# Mutational analysis of a minibinder against Cerebellin 11

A tyrosine on a β-strand, with a second tyrosine and a tryptophan nearby, marks the site addressed here on Cerebellin 11 from Otophysi. The sequence used may represent a single domain of the protein.

Target sequence: MLQTFHEDPKEPYQLVENGHPMSPLRKSMSKDLTESPNPKVAFTASMSATESTNRGRFSTENKLIFDKVLTNIGNAYDPITGVFTAPVKGVYYFRYSGSAFSSHDMGLSIFKGTTRFVSSYEYNSGERNDQMANGAVMELDVGEEVHMRLWIRSWIFVDRRYNYSTFTVLKIYHVSLLC

Starting binder, 94 residues in four helices: DEISEELKAQIRADIELLRENGVDKSSNESASIRLFKARKSLKELEEAGADDDVIAHAKDSVSRLEDPDISKSLAKNPEQARRAVAILEAVLAQ

Folding the sequences together gives this model.
Amino acid sequence: MLQTFHEDPKEPYQLVENGHPMSPLRKSMSKDLTESPNPKVAFTASMSATESTNRGRFSTENKLIFDKVLTNIGNAYDPITGVFTAPVKGVYYFRYSGSAFSSHDMGLSIFKGTTRFVSSYEYNSGERNDQMANGAVMELDVGEEVHMRLWIRSWIFVDRRYNYSTFTVLKIYHVSLLC
Amino acid sequence: DEISEELKAQIRADIELLRENGVDKSSNESASIRLFKARKSLKELEEAGADDDVIAHAKDSVSRLEDPDISKSLAKNPEQARRAVAILEAVLAQ
Repeated sequence: MLQTFHEDPKEPYQLVENGHPMSPLRKSMSKDLTESPNPKVAFTASMSATESTNRGRFSTENKLIFDKVLTNIGNAYDPITGVFTAPVKGVYYFRYSGSAFSSHDMGLSIFKGTTRFVSSYEYNSGERNDQMANGAVMELDVGEEVHMRLWIRSWIFVDRRYNYSTFTVLKIYHVSLLC
Repeated sequence: DEISEELKAQIRADIELLRENGVDKSSNESASIRLFKARKSLKELEEAGADDDVIAHAKDSVSRLEDPDISKSLAKNPEQARRAVAILEAVLAQ
């Protein structure tokens, strides 16, 4: 099975880095940032580790915190708490991927608030190392929160260099075509 | 506010995974089939005299799949997968 593999994104993020600091009037980032009815929201993060390792197997269900931010347009994900908070009402696409050795169970869920929304589960079949992904489309009101959890007694592999375990959010701009 | 090329590549990979796993599959190989397979695997491991840790993990898998909250959240939905692919393709086309 061919896995899609991204380059190490160590430093790129890029568009923020156009380089020149804006005039310091810091732009008084006028409050439009928080009041705009249709801000762009696009986020991807992974998890950092000093050495590639399996995380788990915990005796309680654990919230996953994707602290290695690759892109965070709109600043709606808090990499300290692991919580995405919808900044405006809209339709959002959430996607995650996880990696685990075939000998390690991996159970992952996306939560909308306290409600388990979708899950994926790879249990020990003796087959091979696996990468799995799942996603959900959610309509969210302002302030609704989304996070991920690792199931009790399961594992997720955290790679030191490659971002195999990720969490991605996109606000969908033109969904009115389908609603 | 352009989506980075890294994110676009990831979106393309997600589209392929959704197509492979959801769009073209008959929908419900489903919580009951997963549970049946997990129970069968546990029985085979017990009959083979597998180590206690291996059996404990297999029992955990059965127990998880017996949980209705878990089972409901594992259900695949081909229509939802097709919609997700369409939405992601529209994002890439911007």

That tyrosine, target Y121, initially met helices 3 and 4 of the binder, while helix 1 lay against target R95 and L170. No binding measurements enter this account; every structure and effect was computed. At each step, a script mutated the best binder so far, the incumbent, and the variant was compared with it.

## Step 1: D69E

Binder D69, in helix 4, lay against target R116 and formed a salt bridge with it. D69E was predicted to leave binding essentially as it was. Glutamate kept both interactions in a shifted pose, suggesting that either acid could reach the flexible arginine. The starting design remained the incumbent.

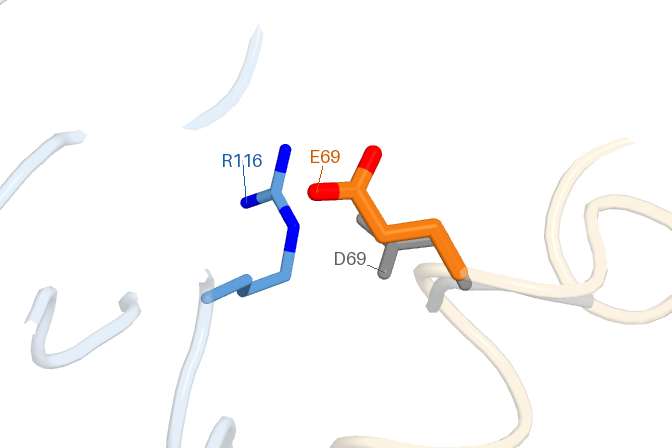
D69E beside target R116, with the old side chain in gray, the new one in orange and target residues in blue. Each close-up shows one of several predicted models, with close polar atoms joined by dashes; some don't hold up in repeat predictions, and the text doesn't count them.

## Step 2: D60N/A84P

Binder D60, in helix 3, rested on target R153, and A84, in helix 4, grazed target V137. The pair appeared to hurt predicted binding severely and was discarded. No reliable pose emerged. Proline may have disrupted helix 4, though removing an acid beside an arginine could also have contributed.

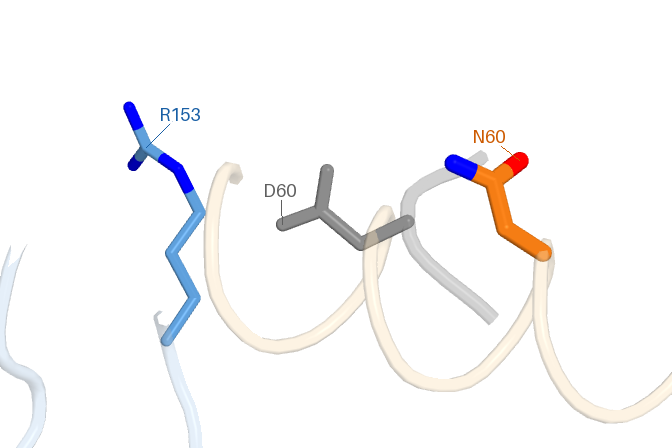
D60N near target R153, with the variant superimposed on the earlier design's pose.

## Step 3: S41E/S61D

Binder S41, in helix 2, had no consistent partner, while S61, in helix 3, hydrogen-bonded to target D105 and Y121. Together the mutations strengthened predicted binding, and the variant became the incumbent.

In a shifted pose, D61 kept only the bond to target Y121 but packed against both Y121 and Y123. Binder H57 also reached target Y123, and E41 brushed it. Wider coverage of the tyrosines may explain the gain, which could not be assigned to either mutation.

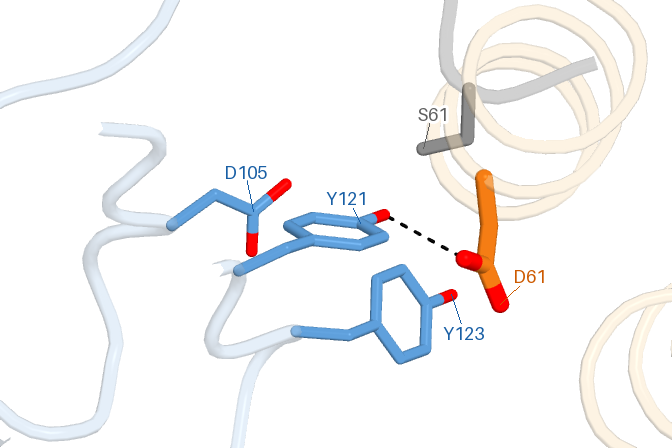
S61D among target D105, Y121 and Y123.

## Step 4: R34Q/R64K/I87V

Binder R34, in helix 2, contacted the ring and backbone of target Y121. R64, in helix 3, bridged to target D105 and touched Y121, W151 and the R153 backbone. I87, in helix 4, covered target V137 and I172. The predicted outcome was a gain of affinity, and all three mutations were carried forward.

Q34 only skimmed the target tyrosines. K64 lay along target Y121, W151, I152 and R153, without the salt bridge in this model. V87 retained target V137, and binder A90 met I172 as the pose moved. Smaller side chains perhaps seated the helices better, but their contributions were not separated.

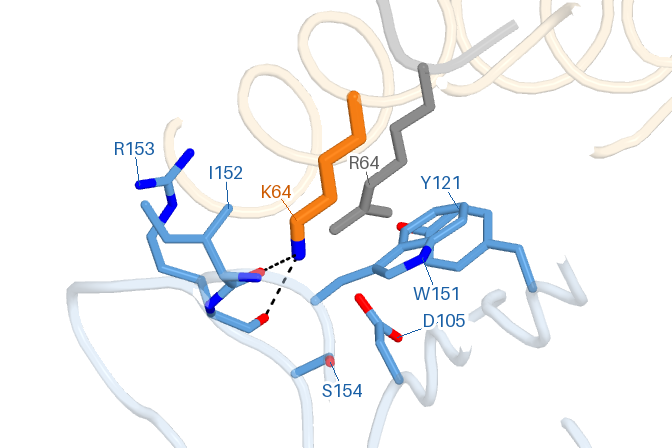
R64K amid target D105, Y121, W151, I152, R153 and S154.

## Step 5: D61A

Binder D61 hydrogen-bonded to target Y121 and touched Y123, but now sat close to the like charge of target D105. For predicted binding, D61A was beneficial, and it joined the incumbent.

Alanine packed against both tyrosines, and the pose adjusted so that binder L17 and L18 met target R95. Relief of the repulsion between two acids probably outweighed the lost hydrogen bond.

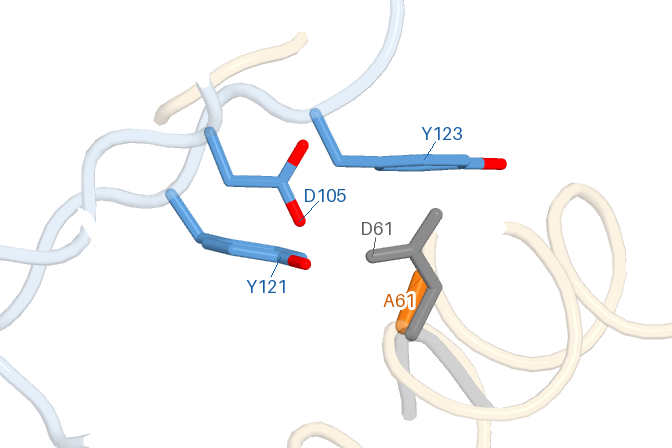
D61A beside target D105, Y121 and Y123.

## Step 6: A38I

Binder A38, in helix 2, sat against target Y123. A38I was predicted to weaken binding greatly and was rejected. The variant could not be placed on the target with confidence, plausibly because a β-branched side chain did not fit where a methyl group had met the ring.

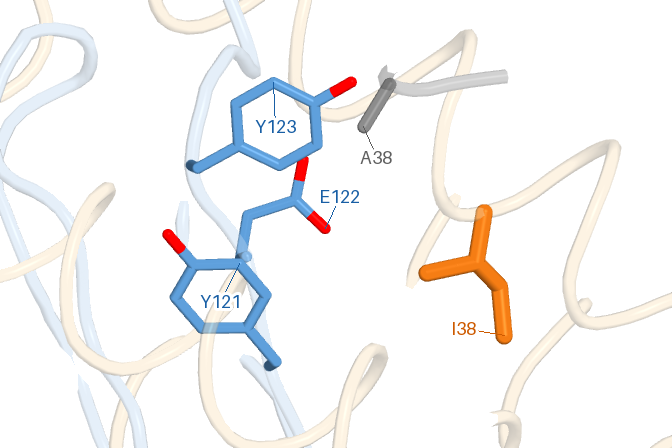
A38I near target Y121, E122 and Y123, with the variant overlaid on the earlier design's pose.

## Step 7: A61S

Binder A61 touched target Y121 and Y123. Restoring serine seemed neutral for predicted binding, so alanine stayed. S61 hydrogen-bonded to target Y121 but lost Y123. The position apparently accepted either small, uncharged residue, with no net reward for the hydrogen bond.

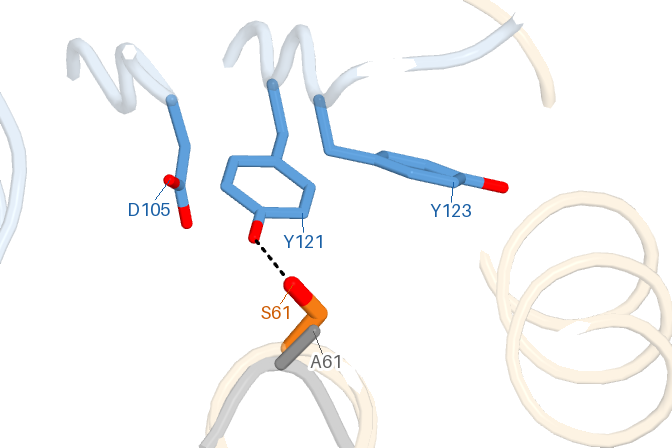
A61S with target D105, Y121 and Y123.

## Step 8: D14I/N77Y/V91F

Binder D14, in helix 1, hydrogen-bonded to target Y93 and paired with R95. In helix 4, N77 bonded to the backbone of target S119, and V91 touched target I172. The combination weakened predicted binding sharply and was not kept.

The pose moved: I14 met target I172, Y77 lay on target N134 and G135, and F91 found no lasting partner. Trading specific polar interactions for hydrophobic bulk was a likely cause, though no single mutation could be blamed.

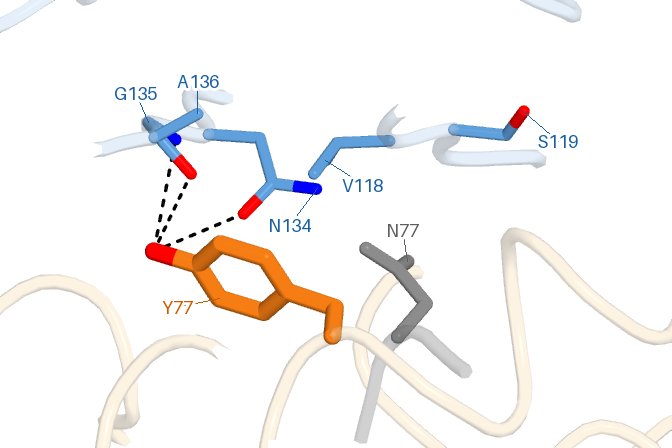
N77Y beside target V118, S119, N134, G135 and A136.

## Step 9: L88M

Binder L88, in helix 4, packed against target Y93. The prediction for L88M was a large loss of affinity, and leucine was retained.

Methionine still touched target Y93, but binder D14 lost its packing on that ring, and L17 and L18 left target R95. Leucine's branched shape may have supported helix 1, although these changes hardly explained so large an effect.

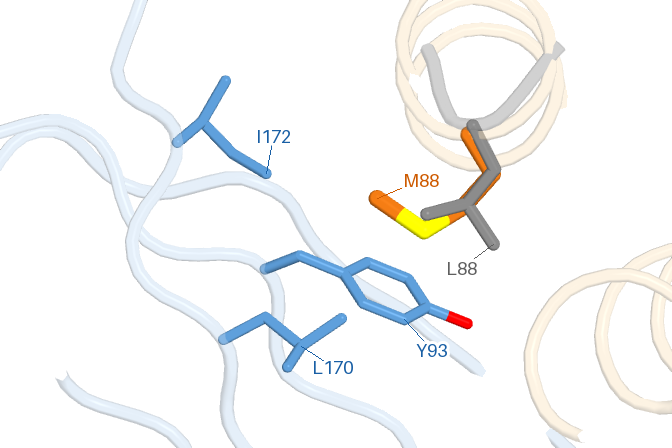
L88M with target Y93, L170 and I172.

## Step 10: E6D/Q10Y/D60E

Binder E6 and Q10, in helix 1, had no regular target contacts, whereas D60 now bridged to target R57 and R153 and packed on the latter. For modelled binding, the set was very harmful, and it was dropped.

E60 kept both salt bridges but not the packing, Y10 reached target T44, and D6 remained free. In the shifted pose, binder L17, L18 and N21 each lost a contact, so displacement of helix 1 may have been responsible.

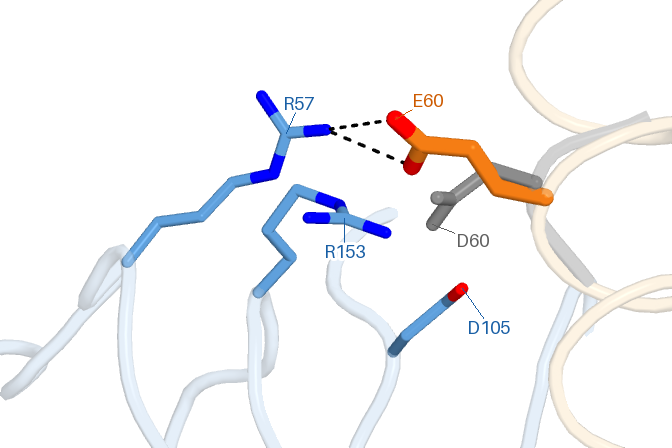
D60E among target R57, D105 and R153.

## Step 11: L18Y

Binder L18, in helix 1, touched target Y93, R95, A133 and N134. L18Y was expected to leave binding about as it was, and the incumbent stood.

Tyrosine packed against target Y93 and hydrogen-bonded to it, displacing binder D14 from that role as the pose changed. New contacts, including a backbone bond between binder S73 and target S119, may have offset the losses.

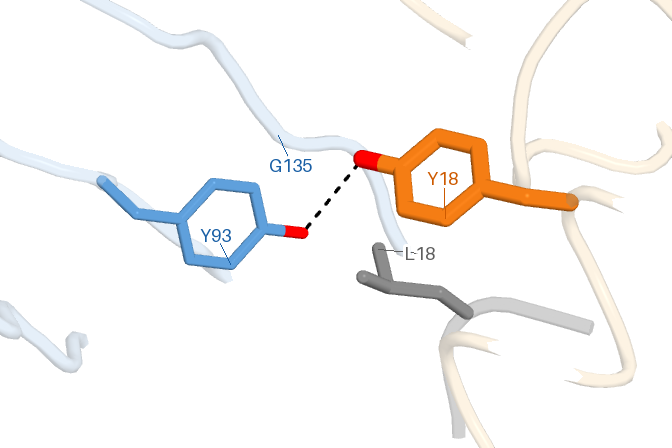
L18Y near target Y93 and G135, with the old binder superimposed on the new pose.

## Step 12: E41D/D60M/A61S

Binder E41 hydrogen-bonded to target N124, D60 paired with target R57 and R153, and A61 touched both target tyrosines. The three mutations appeared neutral for computed binding and were not adopted.

D41 bonded to target Y123, S61 bonded to target D105 and Y121, and M60 packed on target R153. The salt bridges at binder position 60 thus seemed dispensable in this combination, perhaps because repulsion from target D105 disappeared with them.

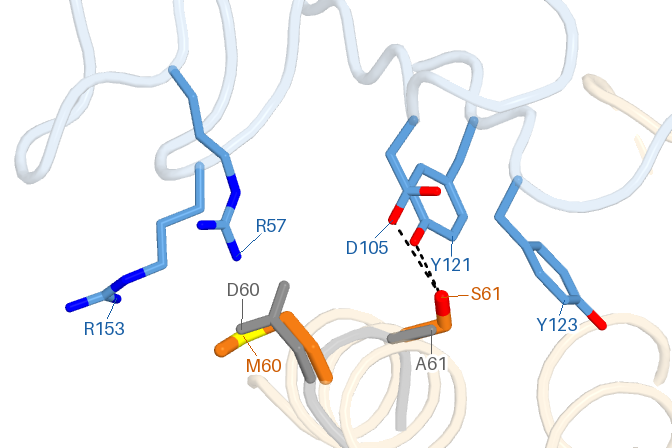
D60M and A61S with target R57, D105, Y121, Y123 and R153.

## Step 13: K64T

In the incumbent, binder K64 formed a salt bridge with target D105, lay along Y121, W151 and R153, and bonded to the R153 backbone. K64T weakened predicted binding, so lysine stayed.

Threonine reached only target W151, and binder N21 and S27 lost backbone bonds to the target. The site probably needed both a long aliphatic stem and a positive tip.

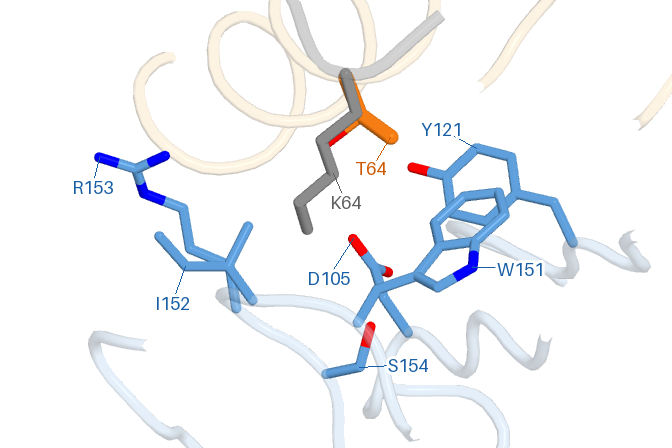
K64T amid target D105, Y121, W151, I152, R153 and S154.

## Step 14: Q94M

Q94, the binder's last residue, had no persistent partner in the incumbent. No appreciable change in affinity was predicted for Q94M, which was set aside. Methionine packed on target H174 and L177, but contacts from a presumably mobile terminus seemed to add little.

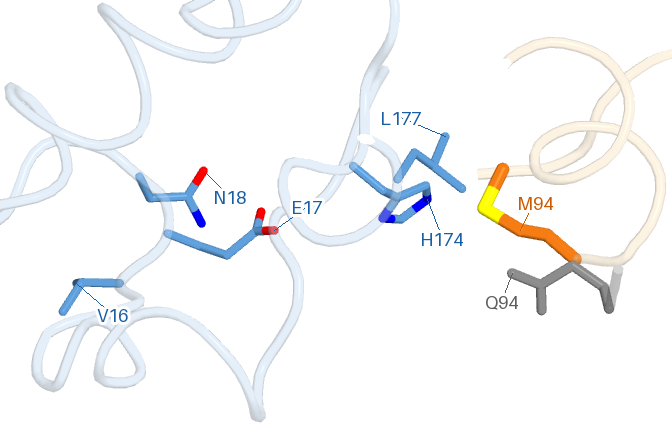
Q94M near target V16, E17, N18, H174 and L177.

## Step 15: I3T/E6A/L65R

Binder I3, near the N terminus, grazed target H174, E6 had no steady partner, and L65, in helix 3, packed against target Y121. For predicted binding, these mutations were strongly detrimental, and none was kept.

T3 and A6 made no stable contacts. R65 still lay on target Y121, but the pose shifted and binder L17 and L18 left target R95. Placing a charge at a hydrophobic contact may have been costly, though L65R was not tested alone.

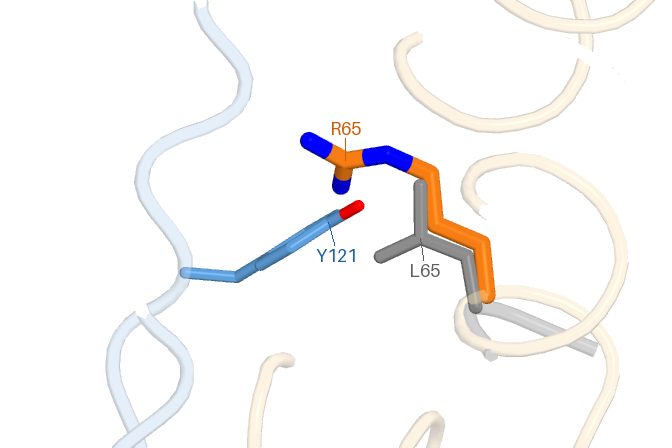
L65R against target Y121.

## Step 16: L18V/V91P

Binder L18 spanned target Y93, R95, A133 and N134, and V91 rested on target I172. The pair was predicted to weaken binding substantially and was rejected.

Neither new residue held a target contact, and binder D14 lost its hydrogen bond to target Y93. Valine was probably too short, and proline may have distorted the end of helix 4; either could account for the loss.

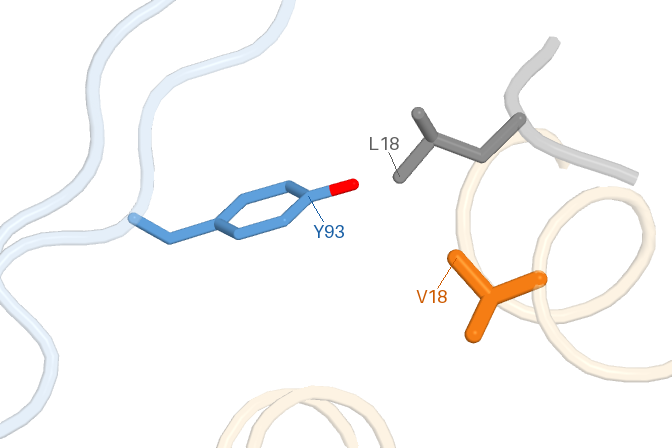
L18V near target Y93, with the old binder overlaid on the new pose.

## Step 17: D1I/D69E

Binder D1 had no consistent contact, and D69 paired with target R116. The two mutations seemed to hurt predicted binding badly, leaving the incumbent in place.

The binder adopted a different pose, with I1 on target K40 and E69 still bridged to target R116. The earlier neutrality of D69E cast suspicion on D1I, but that result came from another background, and the local contacts offered no clear explanation.

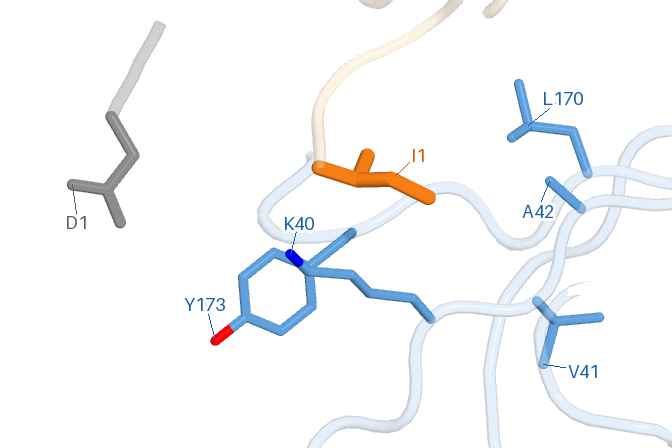
D1I near target K40, V41, A42, L170 and Y173, with the old binder superimposed on the new pose.

## Step 18: K64M/I70L/S73L

Binder K64 linked target D105 to the surface formed by Y121, W151 and R153. In helix 4, I70 touched target R116 and W151, while S73 touched R116 and hydrogen-bonded to S119. These mutations greatly weakened predicted binding and were discarded.

M64 packed only on target W151 and I152, L70 kept the isoleucine's partners, and L73 lost the bond to target S119. Binder N21 and S27 again lost their backbone bonds. Forfeiting polar anchors was a plausible cause, consistent with K64T.

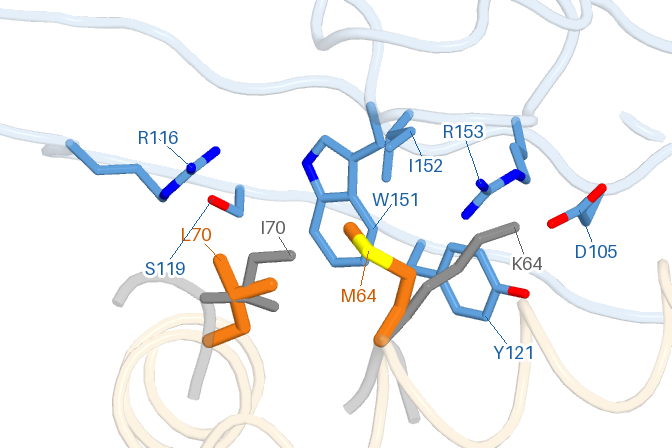
K64M and I70L with target D105, R116, S119, Y121, W151, I152 and R153.

## The final design

The best design was the incumbent from step 5, carrying R34Q/S41E/S61A/R64K/I87V relative to the start. Its predicted binding was far stronger than that of the starting binder, and its interface was modelled with confidence.

Final binder sequence: DEISEELKAQIRADIELLRENGVDKSSNESASIQLFKARKELKELEEAGADDDVIAHAKDAVSKLEDPDISKSLAKNPEQARRAVAVLEAVLAQ

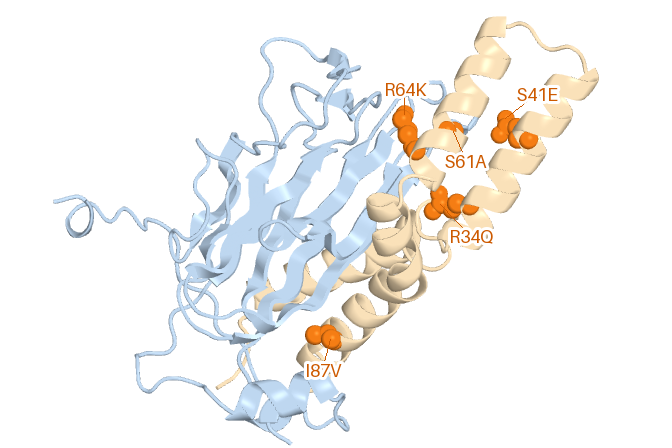
The final complex, with the target in pale blue, the binder in pale orange and side chains differing from the start as orange spheres.

## What the predictions favored

Around target Y121, Y123 and W151, the predictions favored small residues at the closest approaches: alanine at binder position 38 and alanine or serine at 61. They preferred a long, positive side chain at 64, within reach of target D105. Binder L65 and I70 supplied hydrophobic packing alongside.

At target Y93, the preference was for leucine at binder position 88, while leucine or tyrosine served at 18. The best model also placed binder L7 and I11 on target L170, and V87 and V91 on the V137/I172 patch. Its polar anchors were binder D14 with target Y93 and R95, D69 with target R116, and S73 and N77 with target S119, supported by backbone bonds from binder N21 and S27. Most of these positions were varied only in combination, or not at all, so their individual importance remained uncertain.

The predictions argued most directly against an acid at binder position 61, isoleucine at 38, threonine at 64 and methionine at 88. Less directly, they disfavored proline in helix 4 and hydrophobic replacements for the hydrogen-bonding residues at 14, 73 and 77. Extra packing at the binder's termini brought no predicted benefit.